# Minibinder substitutions against a Streptomyces SUKH-4 immunity protein

Target, a Streptomyces SUKH-4 immunity protein (possibly one domain of it): MRTFGDRDVLCISAAAAADQIIDENTRSTMYELGIPGQLGNALVVSSSIPHEGLVTLSEHYPYGGSPVASRSTGDYLWLASAVGGDVCLDGTTGGVFFVKPDYEPPVSRINTSLERFVECMFVIEREVLSEEVPNDPESYARLLNEIIGLTSATDSEAFPGDAMFWQQVIDSYLQELAG

Starting binder, 69 residues: MSRLAEIRKEVDDLIRLIRENDIDDEEVKELIREVKEALEGGDAQKAMNAYFKLKDEAGKVLREQKKAQ

Backbone model:
Amino acid sequence: MRTFGDRDVLCISAAAAADQIIDENTRSTMYELGIPGQLGNALVVSSSIPHEGLVTLSEHYPYGGSPVASRSTGDYLWLASAVGGDVCLDGTTGGVFFVKPDYEPPVSRINTSLERFVECMFVIEREVLSEEVPNDPESYARLLNEIIGLTSATDSEAFPGDAMFWQQVIDSYLQELAG
Amino acid sequence: MSRLAEIRKEVDDLIRLIRENDIDDEEVKELIREVKEALEGGDAQKAMNAYFKLKDEAGKVLREQKKAQ
């Protein structure tokens, strides 16, 4: 029986983060709120954040080039791995993007800010763990859609951006618990 | 190609690169074991999660090795 309140939350050390993050909302989120380390098996946040801060998307692929050729996306800060791609942060504006090399378009917005992204993670964890996952398809779809709705409401300006991102994460987490 | 087959191919490629770069780190070794166990068990979600962690940790170790030079 665990919640984010009792689970590992990744915070940037002051020394590691001082020069990497220009946006003040992003800095406050990293220093004060922290970032949950994962949502089930579907979303895994970089384990280097507490000590190294955020590395660029280009640096995340030390074995070869970035999967995204764009110069602006290569400078994005790599935040997490998820199904189908990487979650990245624009350190200047605080926007959170999903980079999917096999998709069209290959880059889409997830959330307007890191704070909103982390709030979505908290909402999902809370809602997914507060109820038994139903077995029948209709009740499952109702639960899934309810959680998607609460997640969307957390950052309504970002929607309908990459609505599939959070839907896939929530669905994967619910299936993990059901199974 | 099935999801498990895609993960298995990516894992094999990553393990080869880890070996080629002389990464001898205990956490990396544990994650390799974890991803292999998940693949043998046919659990695509656990295999993907362990693969994400392995990639992150191997990258971190390699960056640390390069800084020491």

The site included the target's V44 and W78–A82 strand segments, the S46–S48 loop, acidic E52 and the H60–Y63 stretch. The binder met it mainly with helix 3, while helix 1 reached the target's Y63. All structures were predicted, and every binding outcome was computed from their interfaces rather than measured. Each mutant was made from and compared with the baseline, the best design up to that point. Substitutions always refer to the binder.

Mutant 1. In this binder, K55H sharply reduced predicted binding. K55, in helix 3, had rested against the target's H60, and with the shorter, mostly neutral histidine no reliable complex was modelled. Lysine's reach or charge may have mattered in this background.

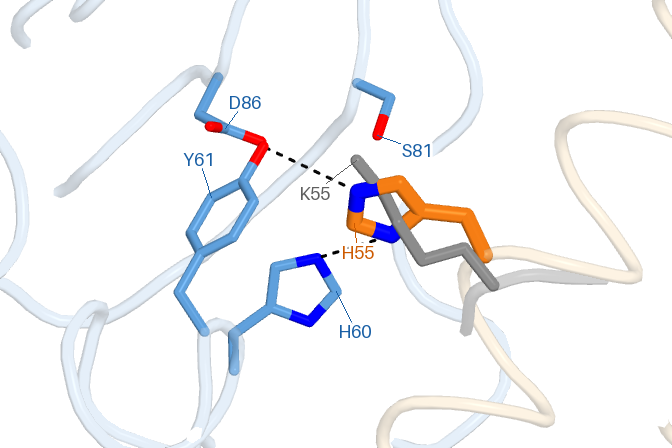
K55H beside target H60, Y61, S81 and D86, with the old side chain gray, the new one orange and target residues blue. Dashes in these pictures mark polar contacts in a single prediction; a bond that most other predictions lack is treated as absent in the text.

Mutant 2. Bearing R3L, Q45F, K55F and G59M, the binder was predicted to bind much less strongly. Q45 had hydrogen-bonded to target S172, which phenylalanine's side chain cannot do, and K55 had lain against H60. G59 had only grazed target P62 and Y63, and R3 had no stable contact. The mutant could not be placed with confidence, and no one substitution could be blamed.

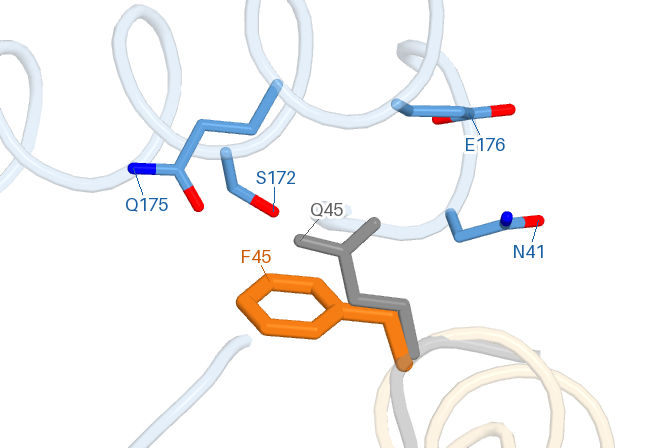
Q45F, overlaid on the baseline pose, with target N41, S172, Q175 and E176.

Mutant 3. Of the baseline and the D56S, E57R, K60R, R63L mutant, the better predicted binder was the baseline, by far. D56 had hydrogen-bonded to target S47 and packed against S46 and W78, while R63 had formed a salt bridge with E52. E57 and K60 had made little contact. No dependable pose emerged, plausibly because two charged anchors were removed together.

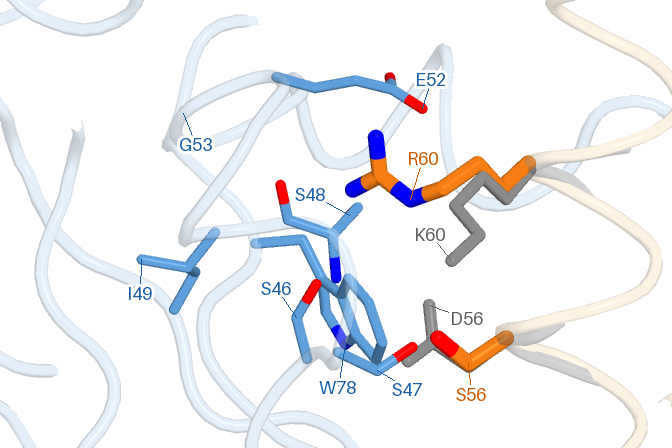
D56S and K60R, overlaid on the baseline pose, with target S46, S47, S48, E52 and W78.

Mutant 4. K60S was an upgrade to predicted binding. The long lysine in helix 3 had merely brushed target S48 and E52, whereas serine hydrogen-bonded to E52. A short hydroxyl side chain apparently met this carboxylate better than a flexible positive one. K60S entered the baseline.

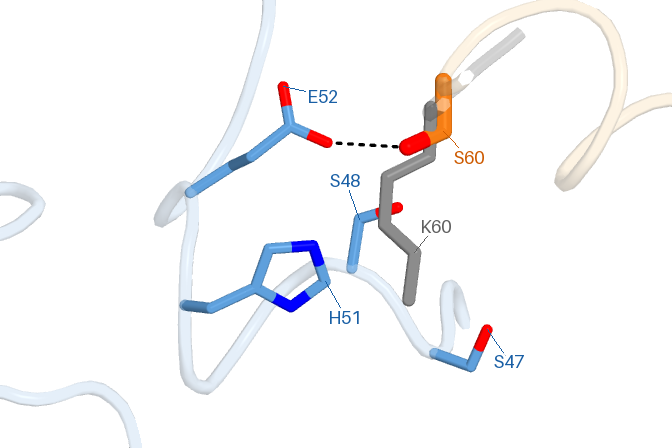
K60S with target S47, S48, H51 and E52.

Mutant 5. The binder bearing R63E badly underperformed the baseline in the prediction. Besides its salt bridge to target E52, R63 had packed against V55, E59 and P62 and hydrogen-bonded to the E59 backbone. Glutamate brought a negative charge toward two acidic residues, a likely reason that no convincing complex formed.

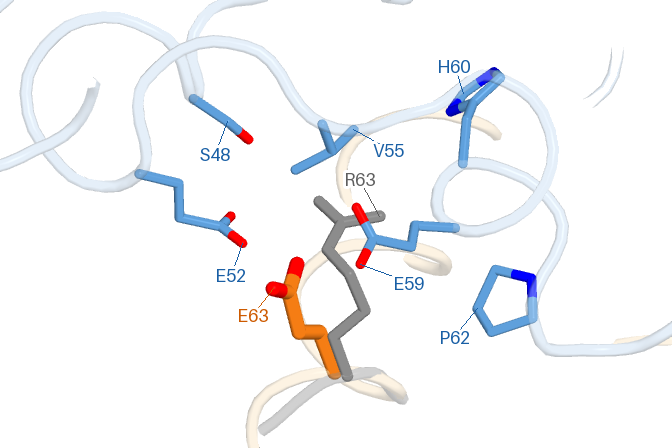
R63E, overlaid on the baseline pose, with target E52, V55, E59 and P62.

Mutant 6. F52Y boosted predicted binding. F52, in the middle of helix 3, had lain on target V44, S81, A82 and V83. Tyrosine kept the first three contacts and added hydrogen bonds to the backbone of V83 and G84. Its hydroxyl seemed to suit the polar rim of this patch, outweighing the lost packing of M48 on target V83 and of R63 on P62. F52Y was carried forward.

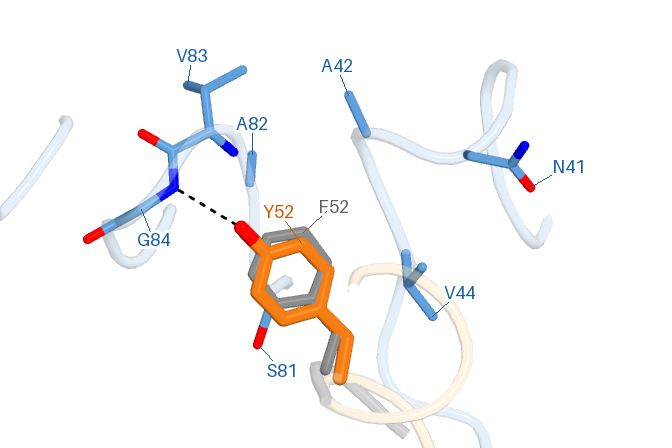
F52Y with target V44, S81, A82, V83 and G84.

Mutant 7. With M48Q, the binder was expected to bind less strongly. M48, one turn before Y52, had packed against target A42, but glutamine found no lasting partner. The neighboring N49 also lost its hydrogen bond to the target's N41 backbone. In this setting, the polar side chain apparently gave up a nonpolar contact for nothing in return.

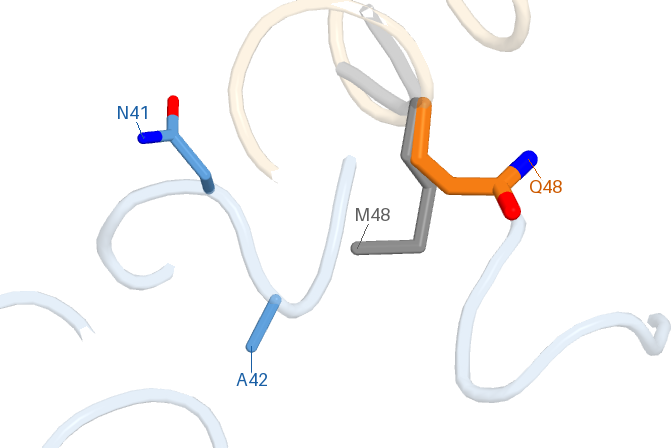
M48Q with target N41 and A42.

Mutant 8. Between the baseline and the L14W, K53Q mutant, the prediction strongly favored the baseline. In helix 1, tryptophan still touched target Y63 as leucine had, but Q53 lost the lysine's packing on V44. Contacts from M48, N49 and R63 to target A42, N41 and E59 also disappeared, and the binder's E6 came near the like-charged target D102. The binder may have shifted, though either substitution could have caused that.

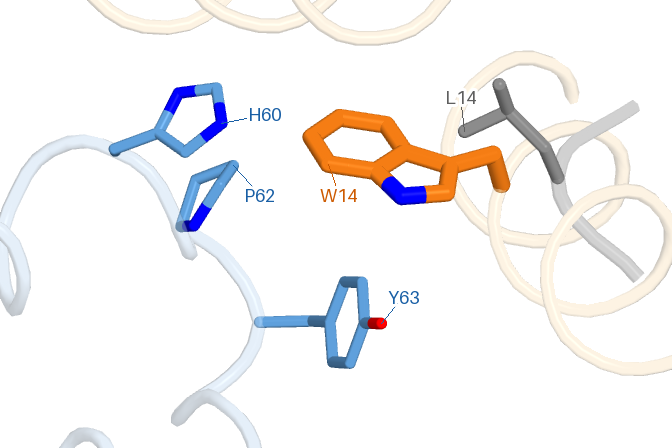
L14W with target H60, P62 and Y63.

Mutant 9. M48H was a large downgrade to predicted binding. Methionine's contact with target A42 gave way to a model with no trustworthy pose. A rigid, polar ring may have fitted poorly where a flexible chain had lain.

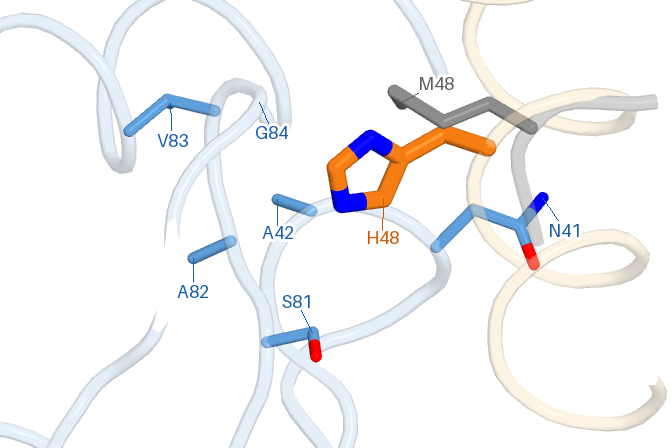
M48H with target N41, A42, A82 and V83.

Mutant 10. The binder bearing L17I, D56A, A58I and K66F was computed to perform far below the baseline. D56 had by then hydrogen-bonded to all three target serines, S46, S47 and S48, which alanine's side chain cannot do. L17 had packed on target Y63, while A58 and K66 had only skimmed Y63 and P62. The pose became uncertain, with the missing aspartate a likely but unproven cause.

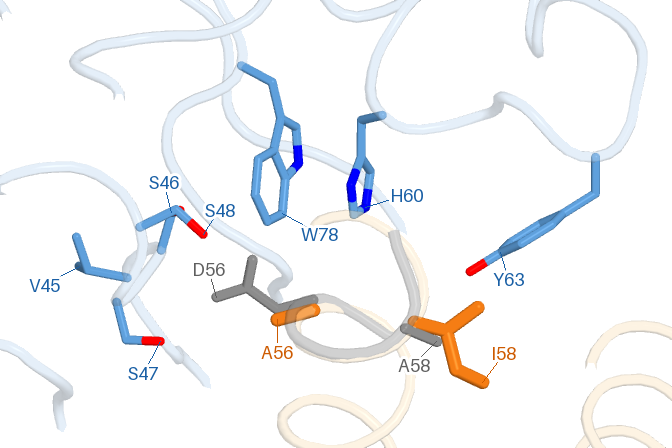
D56A and A58I, overlaid on the baseline pose, with target S46, S47, S48, Y63 and W78.

Mutant 11. Together, Y52L, K55Y, S60W and K66M reduced predicted binding. Leucine still covered the target's V44 patch but lost the hydrogen bonds to V83 and G84, and W60 lost the one to E52. Y55 packed on target H60, W78, S81 and D86, trading lysine's salt bridge to D86 for a hydrogen bond. M66 made no stable contact. D56 also lost bonds to target S46 and S48, while R63 gained bonds to S48 and H60. The new contacts seemingly did not repay the polar losses.

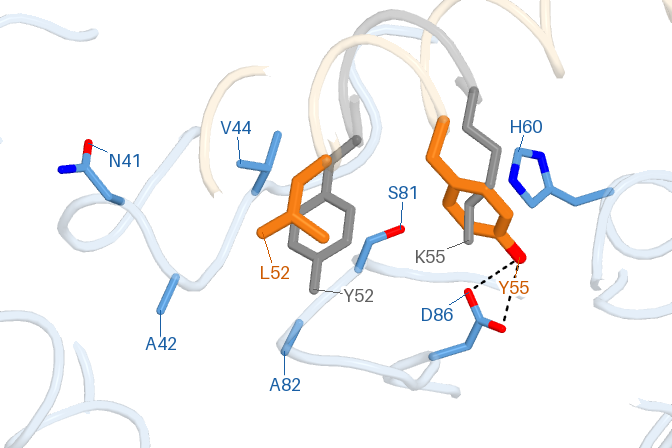
Y52L and K55Y with target V44, H60, S81, A82 and D86.

Mutant 12. Bearing M48Q and N49G, the binder was predicted to bind more strongly. Q48 gave up methionine's packing on target A42 and took over the hydrogen bond to the N41 backbone that N49 had made. G49 hardly touched the target. Elsewhere, K55 gained a bond to target S81 and Q45 lost one to S172. Since M48Q alone had been unfavorable, removing the neighboring side chain probably let glutamine reach N41, although N49G was never tried alone. Both joined the baseline.

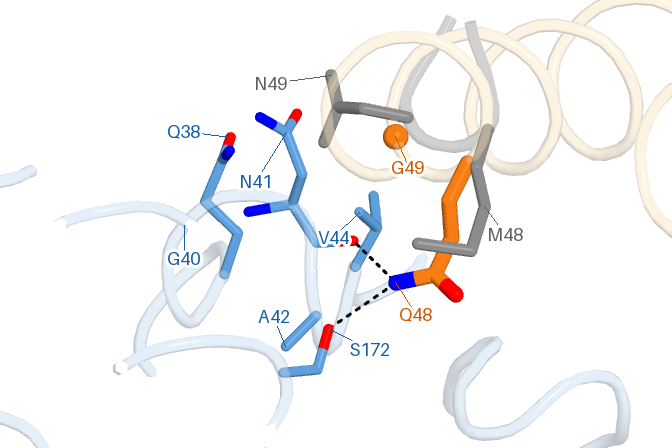
N49G and M48Q with target Q38, N41, A42 and V44.

Mutant 13. Of the baseline and the L17I, Q45Y mutant, neither was clearly the better predicted binder. Isoleucine packed on target Y63 just as leucine had. Y45, early in helix 3, kept glutamine's contact with target E176 and added packing and a hydrogen bond to Q175. The extra contacts brought no evident gain, and the baseline stayed.

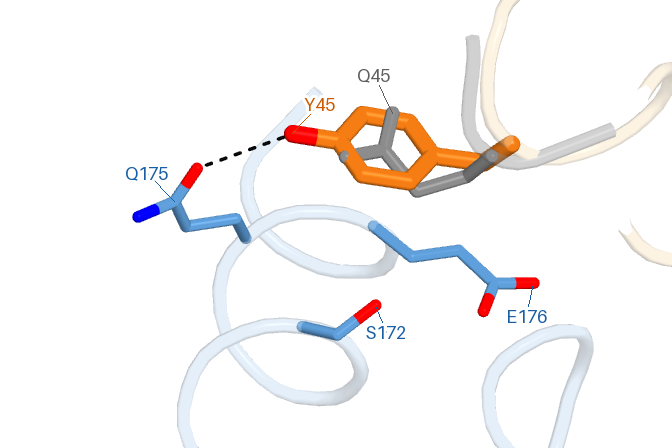
Q45Y with target S172, Q175 and E176.

Mutant 14. K46F with R63Y was a steep downgrade to modelled binding. Position 46 only brushed target N41 with either side chain. Y63 of the binder kept arginine's packing on target V55 and E59 but lost the E52 salt bridge and the bond to the E59 backbone. As with R63E, this suggested that the acidic patch favored a positive charge, though K46F could have contributed.

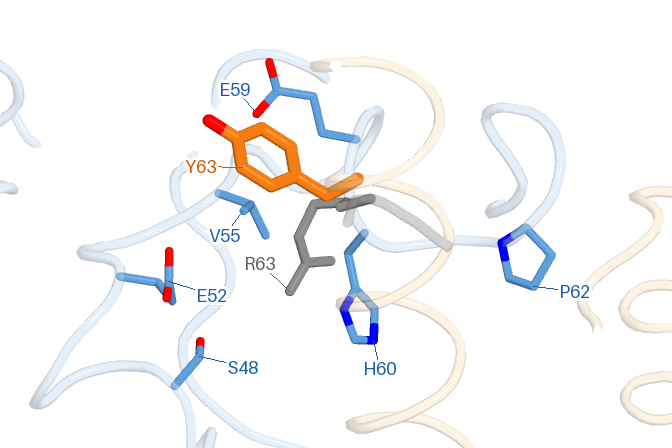
R63Y with target E52, V55, E59 and P62.

Mutant 15. The binder bearing L17I, Q45Y, K55H and G59M outperformed the baseline in the prediction. I17 remained on target Y63, and Y45 lay on Q175 and E176. H55 gave up lysine's D86 salt bridge and bonds to Y61 and S81, instead hydrogen-bonding to the side chain and backbone of target H60 and packing on H60 and Y61. M59 packed on target P62, which glycine had scarcely reached. K53 gained a bond to target Q38, while L62 lost contact with P62 and R63 with E59. L17I and Q45Y had been neutral as a pair, which pointed toward the other two substitutions. K55H alone had been very unfavorable in the starting binder, so its effect evidently depended on its surroundings. All four were kept.

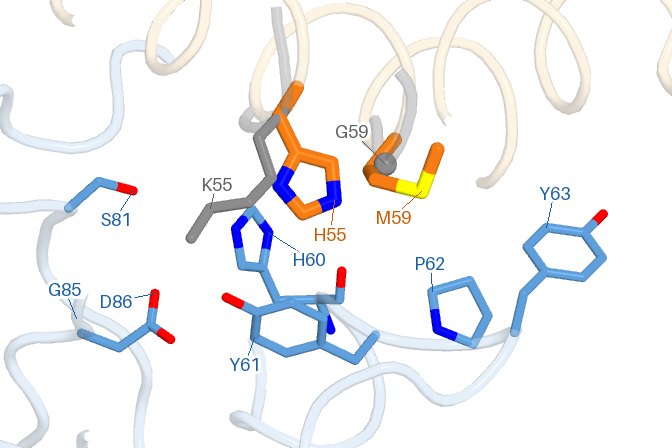
K55H and G59M with target H60, Y61, P62, Y63 and D86.

Mutant 16. The combination Y52K, K53A, H55N and D56A greatly reduced predicted binding. It removed the ring on the target's V44 patch, the lysine bonded to Q38, the histidine on H60 and the aspartate at the serine loop. With so much of helix 3 changed, no credible pose remained, and the individual effects could not be separated.

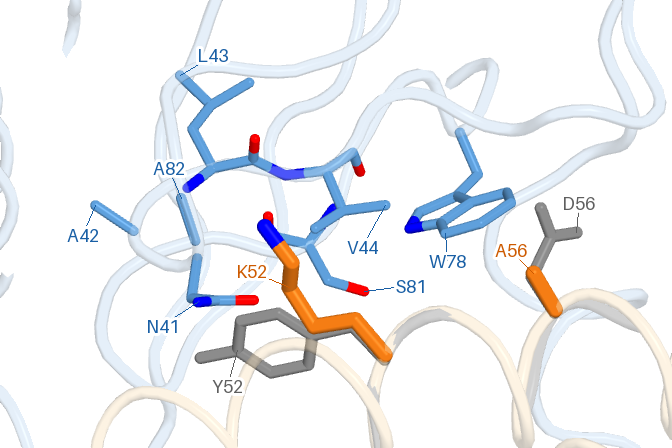
Y52K and D56A, overlaid on the baseline pose, with target V44, W78, S81 and A82.

Mutant 17. Bearing I17K, the binder was expected to bind with about unchanged strength. Lysine lost isoleucine's packing on target Y63, and H55 lost its bond to the H60 side chain. Neither contact appeared essential, and I17 was retained.

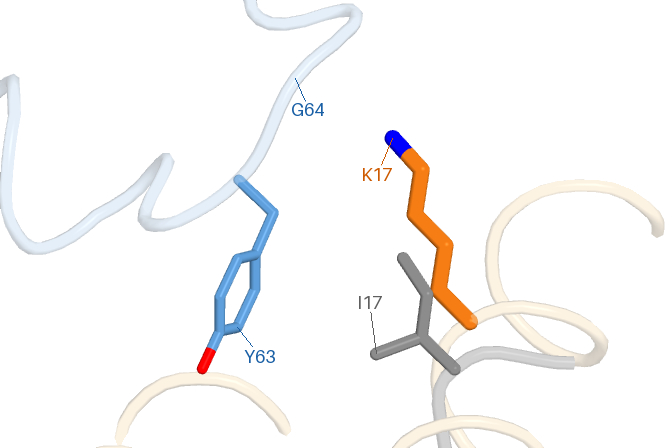
I17K with target Y63 and G64.

Mutant 18. Of the baseline and the M59E mutant, the baseline was much the better predicted binder. Glutamate touched target H60, P62 and Y63, where methionine had packed only on P62, but hydrogen bonds from N21 to target Y63 and from H55 to H60 were lost. The contacts did not fully explain so large a drop. Placing a charge against the proline and nearby rings may have been costly.

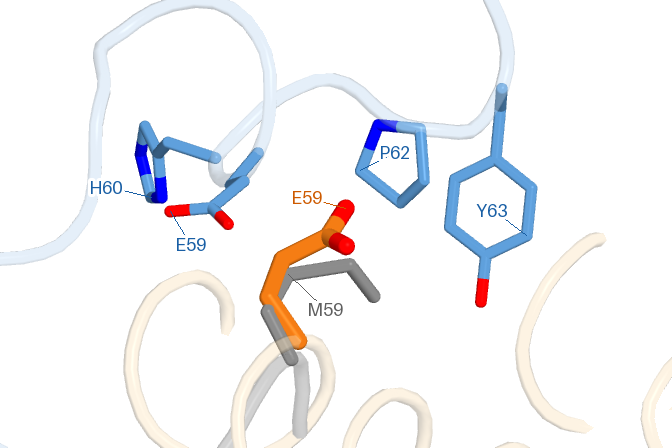
M59E with target E59, H60, P62 and Y63.

The best design was mutant 15, carrying L17I, Q45Y, M48Q, N49G, F52Y, K55H, G59M and K60S. It had a confidently modelled interface and was predicted to bind far better than the starting binder.

Final sequence: MSRLAEIRKEVDDLIRIIRENDIDDEEVKELIREVKEALEGGDAYKAQGAYYKLHDEAMSVLREQKKAQ

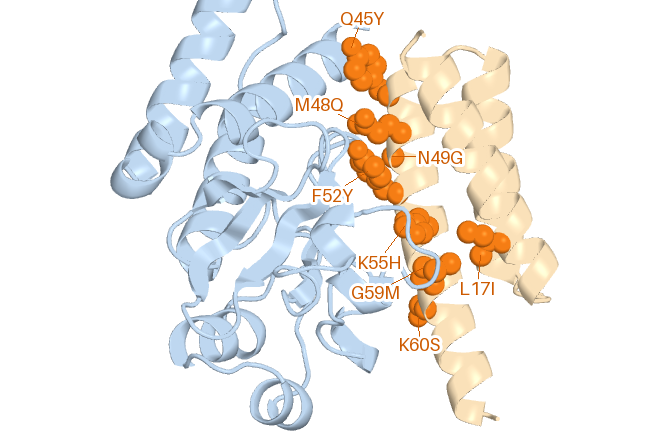
The final complex, with the target pale blue, the binder pale orange and side chains that differ from the start as orange spheres.

The predictions favored an interface carried by helix 3. Single substitutions supported tyrosine at 52, covering target V44, S81 and A82 and bonding to the V83–G84 backbone, a small hydroxyl at 60 and arginine at 63 for target E52, and methionine over glutamate at 59, against P62. Aspartate at 56 suited the target's serine loop, and K53 reached Q38 and V44, though neither was changed alone. Q48 was favored only alongside G49, and H55 only in the later background that included M59. Positions 17 and 45 appeared more tolerant. The predictions argued against acidic residues at 59 or 63, histidine at 48, and combinations that removed D56 or R63.